# Tuning a minibinder against a DUF3291 domain-containing protein

Target: MPTLGWITPHPAPANTRVYVMASRFELKSLSDVPKFLVHSLRSWSQVKTARGVYGASLVAQPLRRTFFTLSAWQDRDTLFAYAKTDPHLTSMRASRAACRRSTFVYWEADSAELPISWDEAKRRLDAKAREDAAQSGHAA

Starting binder: EIEEFIESFFEEFFEDFQKLQKKNDKEKAEELLKAMKGFAEELEELVFESEKDGDPDGSKELRESVDNFRELVDELYEEFKKQ

Co-folded model of the target and the binder:
Amino acid sequence: MPTLGWITPHPAPANTRVYVMASRFELKSLSDVPKFLVHSLRSWSQVKTARGVYGASLVAQPLRRTFFTLSAWQDRDTLFAYAKTDPHLTSMRASRAACRRSTFVYWEADSAELPISWDEAKRRLDAKAREDAAQSGHAA
Amino acid sequence: EIEEFIESFFEEFFEDFQKLQKKNDKEKAEELLKAMKGFAEELEELVFESEKDGDPDGSKELRESVDNFRELVDELYEEFKKQ
């Protein structure tokens, strides 16, 4: 399972709160995987030098057309400043049409909880996906 | 890091390709090879951008990994066509 392990571009100060984001992207077809994967690598290169990032990891399941991201930030504003900056901004716009489903979850954690485990991140993503399905799928 | 990620990606595709060939599922095996070729093409574009905008010496390892991946994909495709 292709994995970019947890990196710490900037150590979080002790006894501080951090802002965590996890995501899961499910693609429509196997033919969407190559471009999405390379876009993910561009975003990875960007995150390594992003202002306010305390950690990041990426897991790919290319044969299942599924990609996971995990990152920890100084605060919500630093995360969204990264997300609104190229190449990530252009990559997300180019990749949106390829996704059958995208799940995003955000929470706050203590800096002592870093690195965030993938078990915890996936549990939160699963819960969020069930919430999203209940709010949109059953309401339809 | 990125080079190991690319290698792990290729290993997963190669293992699934061999499984599909054992099942005689030529249509899915070819679909997988086309995806691998598409990946090599996108990686070439990524490497070119890195060489152009970054330190050419710093891009050397990425270039070698991408060239190795492309070469292996070409070999797999040639072997597939011999079947």
């Amino acid at each position: 399972m292709p994995t970019l392990g947890w990196i710490t571009p900037h150590p979080a100060p002790a006894n501080t709160r951090v802002y965590v984001m996890a995501s899961r992207f499910e693609l429509k077809s196997l033919s969407d995987v190559p471009k999405f994967l390379v876009h993910s690598l561009r975003s990875w290169s960007q995150v390594k030098t992003a202002r306010g990032v305390y950690g990041a990891s990426l897991v790919a399941q290319p044969l299942r057309r599924t990609f996971f991201t995990l990152s920890a930030w100084q605060d919500r504003d630093t995360l969204f400043a990264y997300a609104k900056t190229d190449p990530h901004l252009t990559s997300m716009r180019a990749s949106r049409a390829a996704c059958r489903r995208s799940t995003f979850v955000y929470w706050e954690a203590d800096s002592a909880e870093l690195p965030i485990s993938w078990d915890e991140a996936k549990r939160r993503l699963d819960a969020k996906a069930r919430e999203d399905a209940a709010q949109s799928g059953h309401a339809a | 890091e990125i080079e190991e990620f690319i290698e792990s990606f290729f290993e997963e595709f190669f293992e699934d390709f061999q499984k599909l060939q054992k099942k005689n599922d030529k249509e899915k095996a070819e679909e997988l090879l086309k995806a691998m070729k598409g990946f090599a093409e996108e990686l070439e574009e990524l490497v070119f951008e890195s060489e152009k905008d970054g330190d050419p010496d710093g891009s050397k390892e990425l270039r070698e990994s991408v060239d190795n991946f492309r070469e292996l994909v070409d070999e797999l495709y040639e072997e597939f066509k011999k079947q």

All structures and outcomes described here are model predictions, and none comes from an experiment.

## 1. Phe5Thr

For the Phe5Thr mutant, binding probably deteriorates. In binder helix 1, Phe5 nestles among target Pro2, Thr3, Leu4, Leu37, Leu41, Leu58 and Ala60. With threonine, the model cannot place the binder reliably, suggesting that a small polar side chain cannot fill this largely hydrophobic pocket.

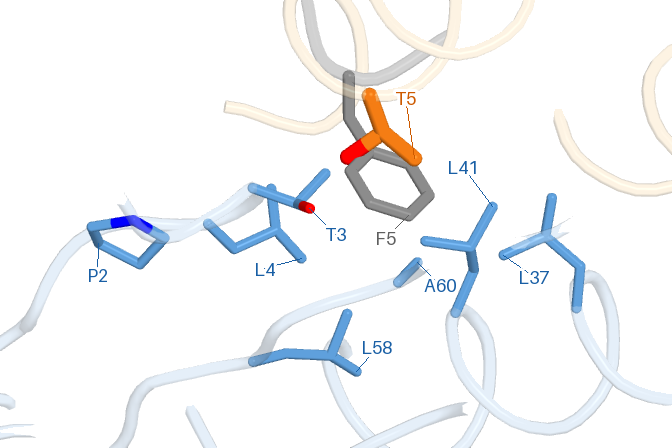
Phe5Thr among target Leu4, Leu37, Leu41 and Leu58, with the old side chain gray, the new one orange and target residues blue. These views use one predicted model apiece and draw its polar contacts as dashes; the text follows the consensus of the predictions, so the two can differ.

## 2. Ala35His

Ala35His is expected to leave binding much as it is. In helix 2, histidine keeps alanine's contact with target Leu30 and reaches Ser31, while binder Phe9 picks up target Phe67. The extra contacts bring no evident benefit.

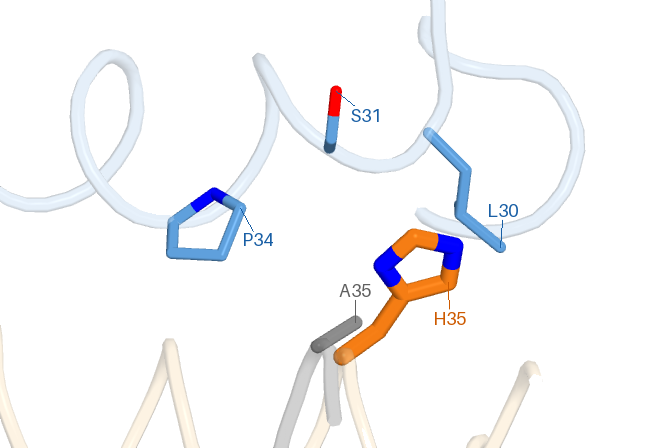
Ala35His beside target Leu30, Ser31 and Pro34.

## 3. Phe5His/Glu49Asn

Benchmarked against the current lead, still the starting design, Phe5His/Glu49Asn ranks lower for predicted binding. No dependable binding arrangement emerges. Histidine brings polarity to the hydrophobic pocket, and asparagine cannot reproduce the salt bridge from binder Glu49 to target Arg42. Either could be responsible.

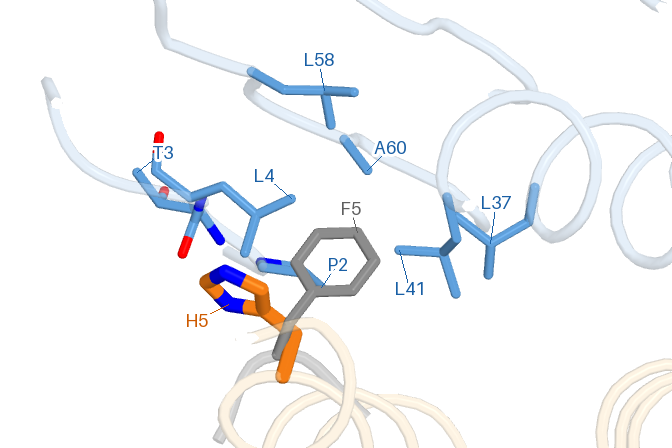
Phe5His, overlaid on the earlier design's pose, near target Leu4, Leu37 and Leu41.

## 4. Glu12Lys

With Glu12Lys, the modelled complex stays about as stable as before. This helix 1 position trades a hydrogen bond to the backbone of target Met1 for packing against Pro2, and a few neighboring contacts lapse. The hydrogen bond appears dispensable.

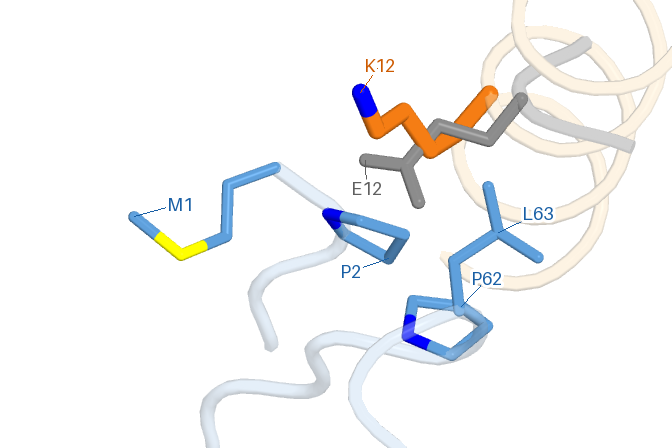
Glu12Lys near target Met1, Pro2, Pro62 and Leu63.

## 5. Phe9Ile

Carrying Phe9Ile, the binder forms a far stronger predicted interaction than the current lead. Isoleucine, in helix 1, retains target Pro2, Leu37 and Pro62 but gives up Val33. A compact, branched hydrophobe may fit better here than a ring, though the contacts alone do not explain so large a gain. This mutant becomes the current lead.

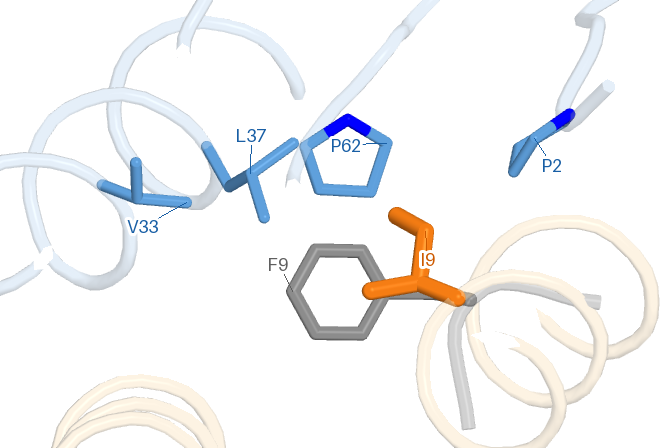
Phe9Ile among target Pro2, Val33, Leu37 and Pro62.

## 6. Asp16Val/Glu45Tyr

The computed effect of Asp16Val/Glu45Tyr is reduced target engagement. Valine in helix 1 rests against target Leu63, as aspartate did, and position 45 in helix 2 still only grazes target Arg42. These unchanged contacts leave the decline unexplained.

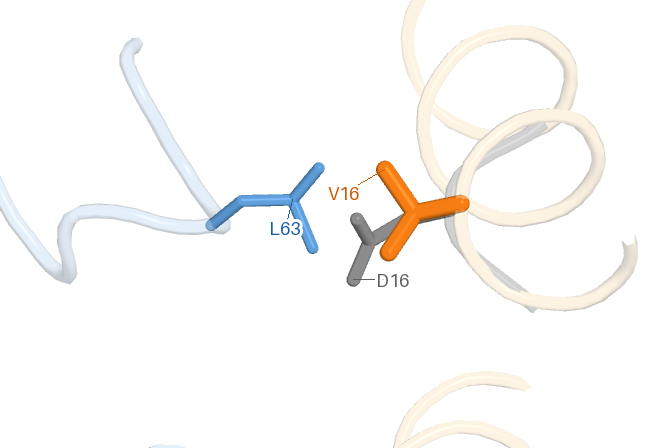
Asp16Val beside target Leu63.

## 7. Phe5Val/Ile9Val

For Phe5Val/Ile9Val, binding probably deteriorates sharply. Of its former pocket, binder position 5 keeps only target Leu4 and Leu41, while position 9 keeps only Leu37. Both valines are hydrophobic but seem too short, and new contacts elsewhere, such as binder Phe13 with target Leu37, do not compensate.

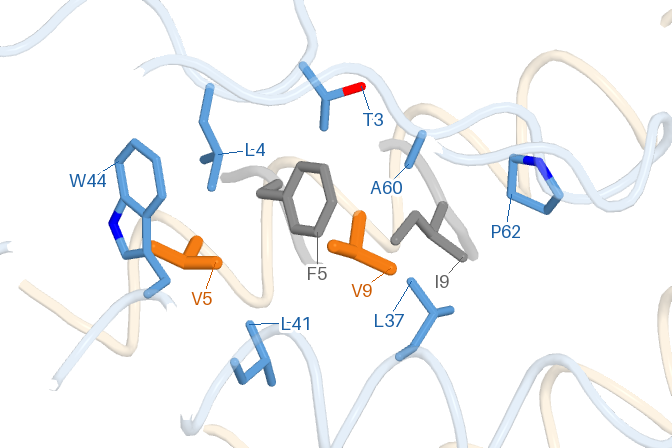
Phe5Val/Ile9Val near target Leu4, Leu37, Leu41 and Pro62.

## 8. Ile6Leu/Leu46Asn

Ile6Leu/Leu46Asn is expected to weaken binding greatly. Position 6 in helix 1 still meets target Leu41. In helix 2, Leu46 lay against target Val38 and Leu41, whereas asparagine loses Leu41 and hydrogen-bonds to Arg42. Binder Ile2 and Phe39 also lose hydrophobic contacts. A polar group on this greasy patch is the likelier cause, although neither substitution is tested alone.

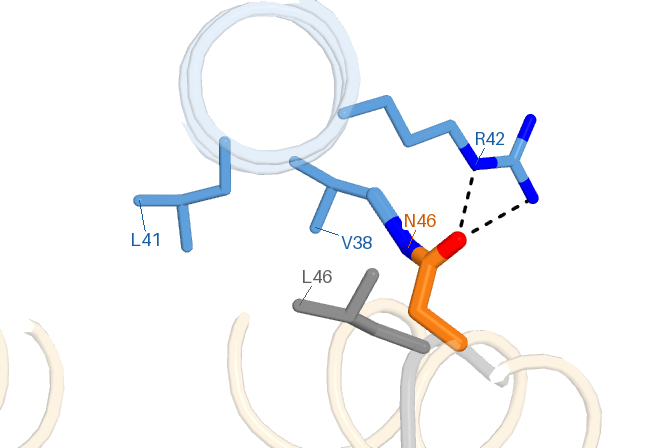
Leu46Asn beside target Val38, Leu41 and Arg42.

## 9. Ser8Ala

Set against the current lead, Ser8Ala ranks about equally for predicted binding. Both small side chains sit against target Pro2 from helix 1, so the serine hydroxyl seems unnecessary.

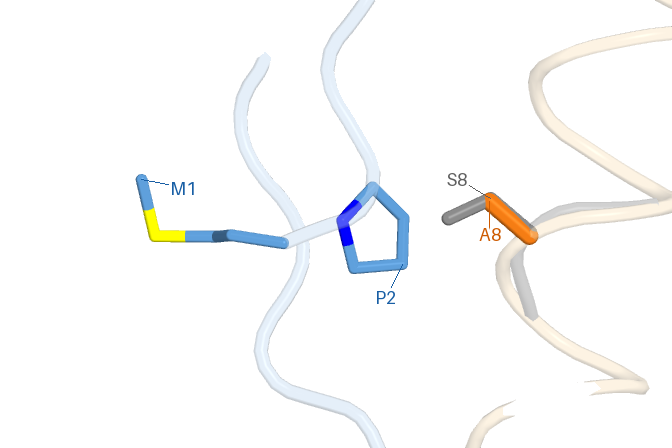
Ser8Ala near target Met1 and Pro2.

## 10. Ala35Val/Phe39Ile

Owing to Ala35Val/Phe39Ile, the modelled complex strengthens. Valine extends position 35 from target Leu30 to Val33 and Pro34. One turn along helix 2, isoleucine keeps target Pro34 and Leu37 but releases Val38. Binder Glu1 also gains a salt bridge to target Lys48. Enlarging one hydrophobe while trimming its neighbor may improve the fit, but their contributions cannot be separated. Both substitutions enter the current lead.

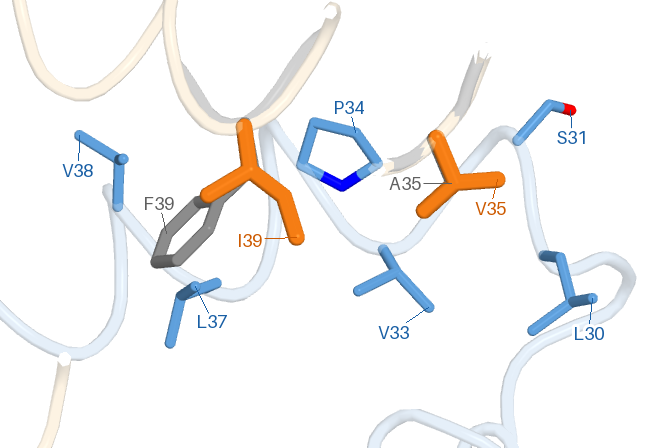
Ala35Val/Phe39Ile along target Leu30, Val33, Pro34, Leu37 and Val38.

## 11. Asp16Gln/Leu43Tyr

Carrying Asp16Gln/Leu43Tyr, the binder roughly matches the current lead in predicted affinity. Glutamine preserves the contact with target Leu63, while tyrosine in helix 2 merely brushes target Val38, against which leucine packed. Binder Phe13 gains target Leu30 and Val33, and binder Phe5 loses target Leu58, with no evident net effect.

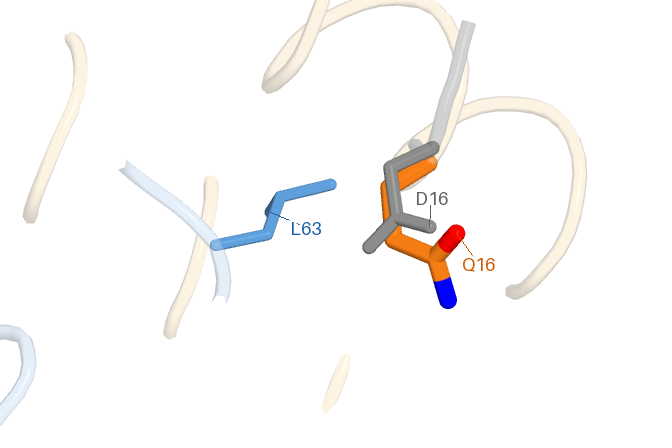
Asp16Gln beside target Leu63.

## 12. Glu31Leu/Val35Met

With Glu31Leu/Val35Met, computed target engagement falls steeply. In helix 2, position 31 still touches target Leu30, and position 35 still touches Leu30, Val33 and Pro34, so the contacts offer no explanation. Bulk alone is a doubtful cause, since histidine was tolerated at position 35 in the starting design.

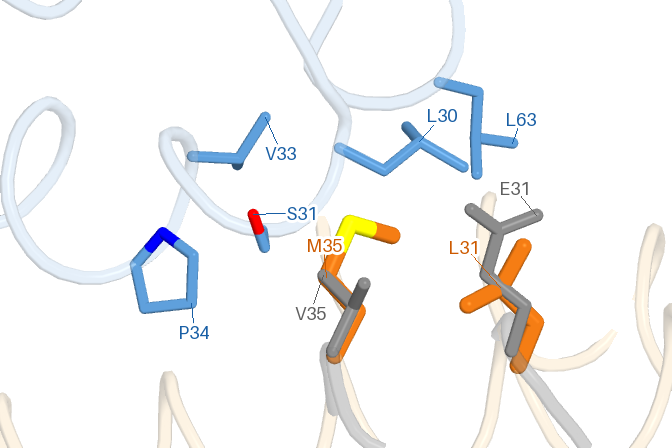
Glu31Leu/Val35Met near target Leu30, Val33 and Pro34.

## 13. Ser50Phe/Asp55Lys

For Ser50Phe/Asp55Lys, binding probably improves. Neither original residue contacts the target consistently. Phenylalanine in helix 2 now lies against target Ser45, which lysine in the following loop just skims. Binder Asp57 gains a hydrogen bond to Ser45 and a salt bridge to target Lys48, though binder Ile39 loses target Leu37. The pair seems to extend the interface, and both substitutions join the current lead.

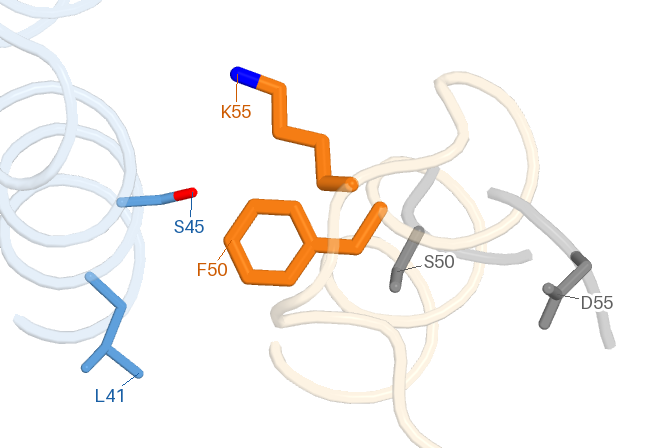
Ser50Phe/Asp55Lys near target Leu41 and Ser45.

## 14. Ser8Ala

Tried on the updated lead, Ser8Ala is expected to leave binding essentially unchanged. Alanine again takes over serine's contact with target Pro2, suggesting that either small residue serves.

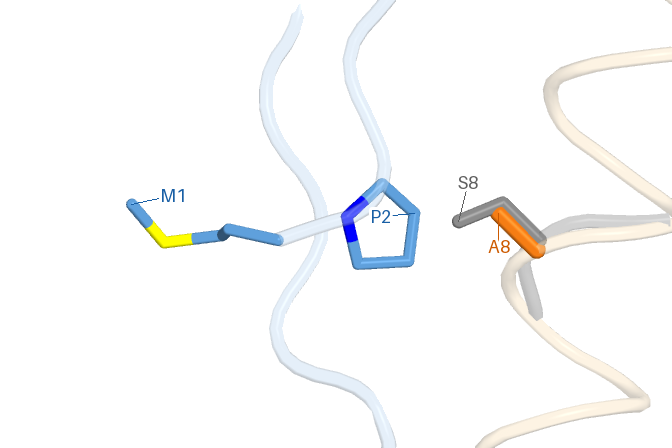
Ser8Ala beside target Met1 and Pro2.

## 15. Glu12Lys/Leu43Gly

Benchmarked against the current lead, Glu12Lys/Leu43Gly ranks about level for predicted binding. Lysine keeps target Pro2 and adds Pro62, amid small packing shifts along helix 1. Binder Leu43 only grazes target Val38 and Leu41 in this lead, which may be why losing its side chain is tolerated.

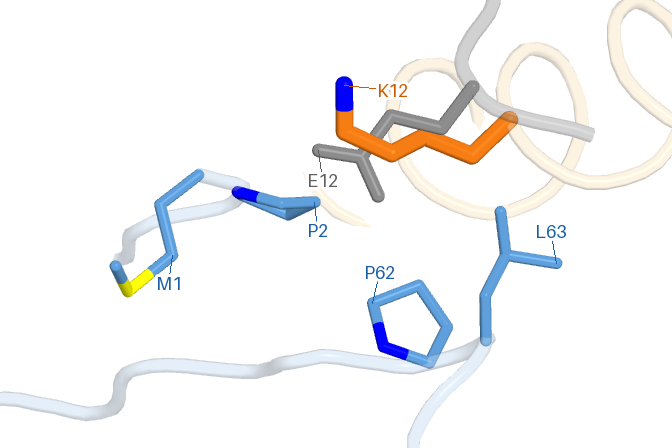
Glu12Lys near target Pro2, Pro62 and Leu63.

## 16. Glu51Thr/Glu79Gln

With Glu51Thr/Glu79Gln, the modelled complex holds much as before. These positions, in helices 2 and 3, make no lasting target contact before or after, so their charges probably matter little to the interface.

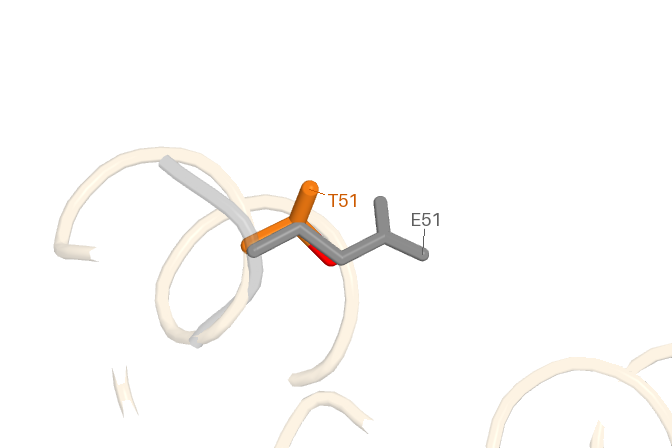
Glu51Thr, with no target residue close enough to draw.

## 17. Glu12Arg/Glu49Asp

Carrying Glu12Arg/Glu49Asp, the binder forms a predicted interaction similar to the current lead's. Arginine touches target Met1 as well as Pro2. In helix 2, the shorter aspartate loses glutamate's packing against target Arg42 but preserves the salt bridge, suggesting that either acid will do.

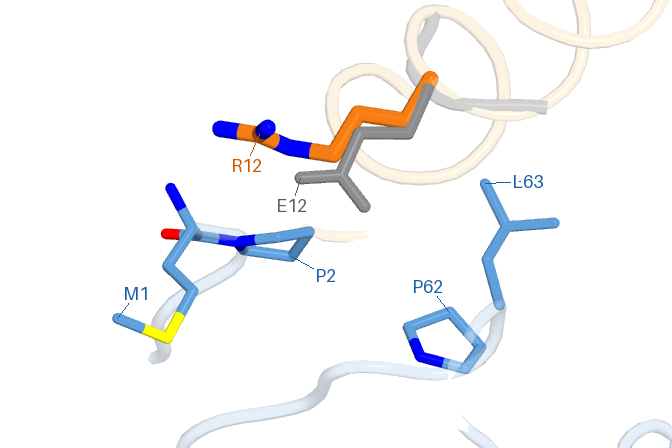
Glu12Arg near target Met1, Pro2 and Pro62.

## 18. Phe5Met/Glu12Met

Phe5Met/Glu12Met gives computed target engagement comparable to the current lead's. Binder Met5 loses target Leu37 and Leu41 but retains Pro2, Thr3, Leu4, Leu58 and Ala60. Binder Met12 spreads from target Pro2 to Pro62 and Leu63. A long hydrophobe can apparently replace the ring at position 5, though Met12 may be offsetting a loss.

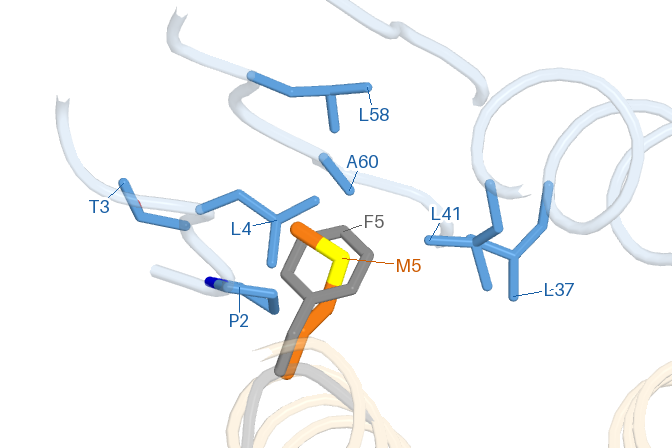
Phe5Met among target Leu4, Leu37, Leu41, Leu58 and Ala60.

## The final design

The best design is mutant 13, Phe9Ile/Ala35Val/Phe39Ile/Ser50Phe/Asp55Lys relative to the start. It has a confidently modelled interface and is predicted to bind far better than the starting design.

Final binder: EIEEFIESIFEEFFEDFQKLQKKNDKEKAEELLKVMKGIAEELEELVFEFEKDGKPDGSKELRESVDNFRELVDELYEEFKKQ

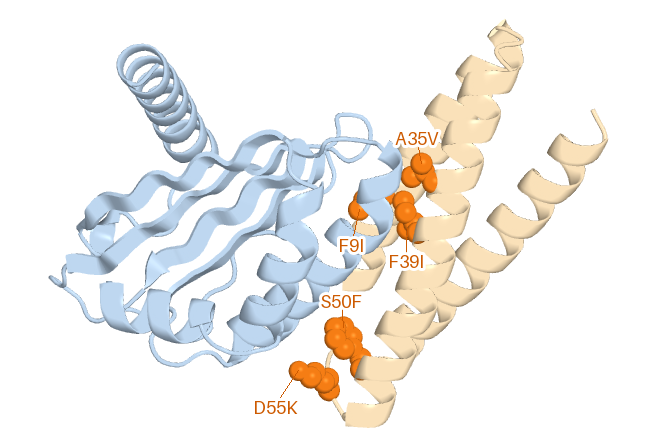
The final complex, with the target pale blue, the binder pale orange and side chains that differ from the start as orange spheres.

## What this target wants from a binder

The predictions favor a hydrophobic center with well-matched side chain sizes. Binder position 5 suits phenylalanine, or possibly methionine, in the pocket lined by target Leu4, Leu37, Leu41 and Leu58. Position 9 prefers isoleucine to phenylalanine against target Pro2, Leu37 and Pro62, the clearest gain from a single substitution. On helix 2, the favored set is Val35 with Ile39 around target Pro34, and Leu46 against target Val38 and Leu41.

At the rim, the predictions favor Phe50 together with Lys55 near target Ser45. Acidic residues complement the target's positive charges: binder Glu42 meets Lys35, an acid at 49 meets Arg42, and binder Glu1 and Asp57 meet Lys48, although none is tested alone. Binder positions 8, 12, 43, 51 and 79 tolerate the substitutions tried.

The models argue against small or polar residues at position 5 and against the pairs Phe5Val/Ile9Val, Ile6Leu/Leu46Asn, Asp16Val/Glu45Tyr and Glu31Leu/Val35Met. Extra contacts or added hydrophobicity alone do not reliably improve predicted binding.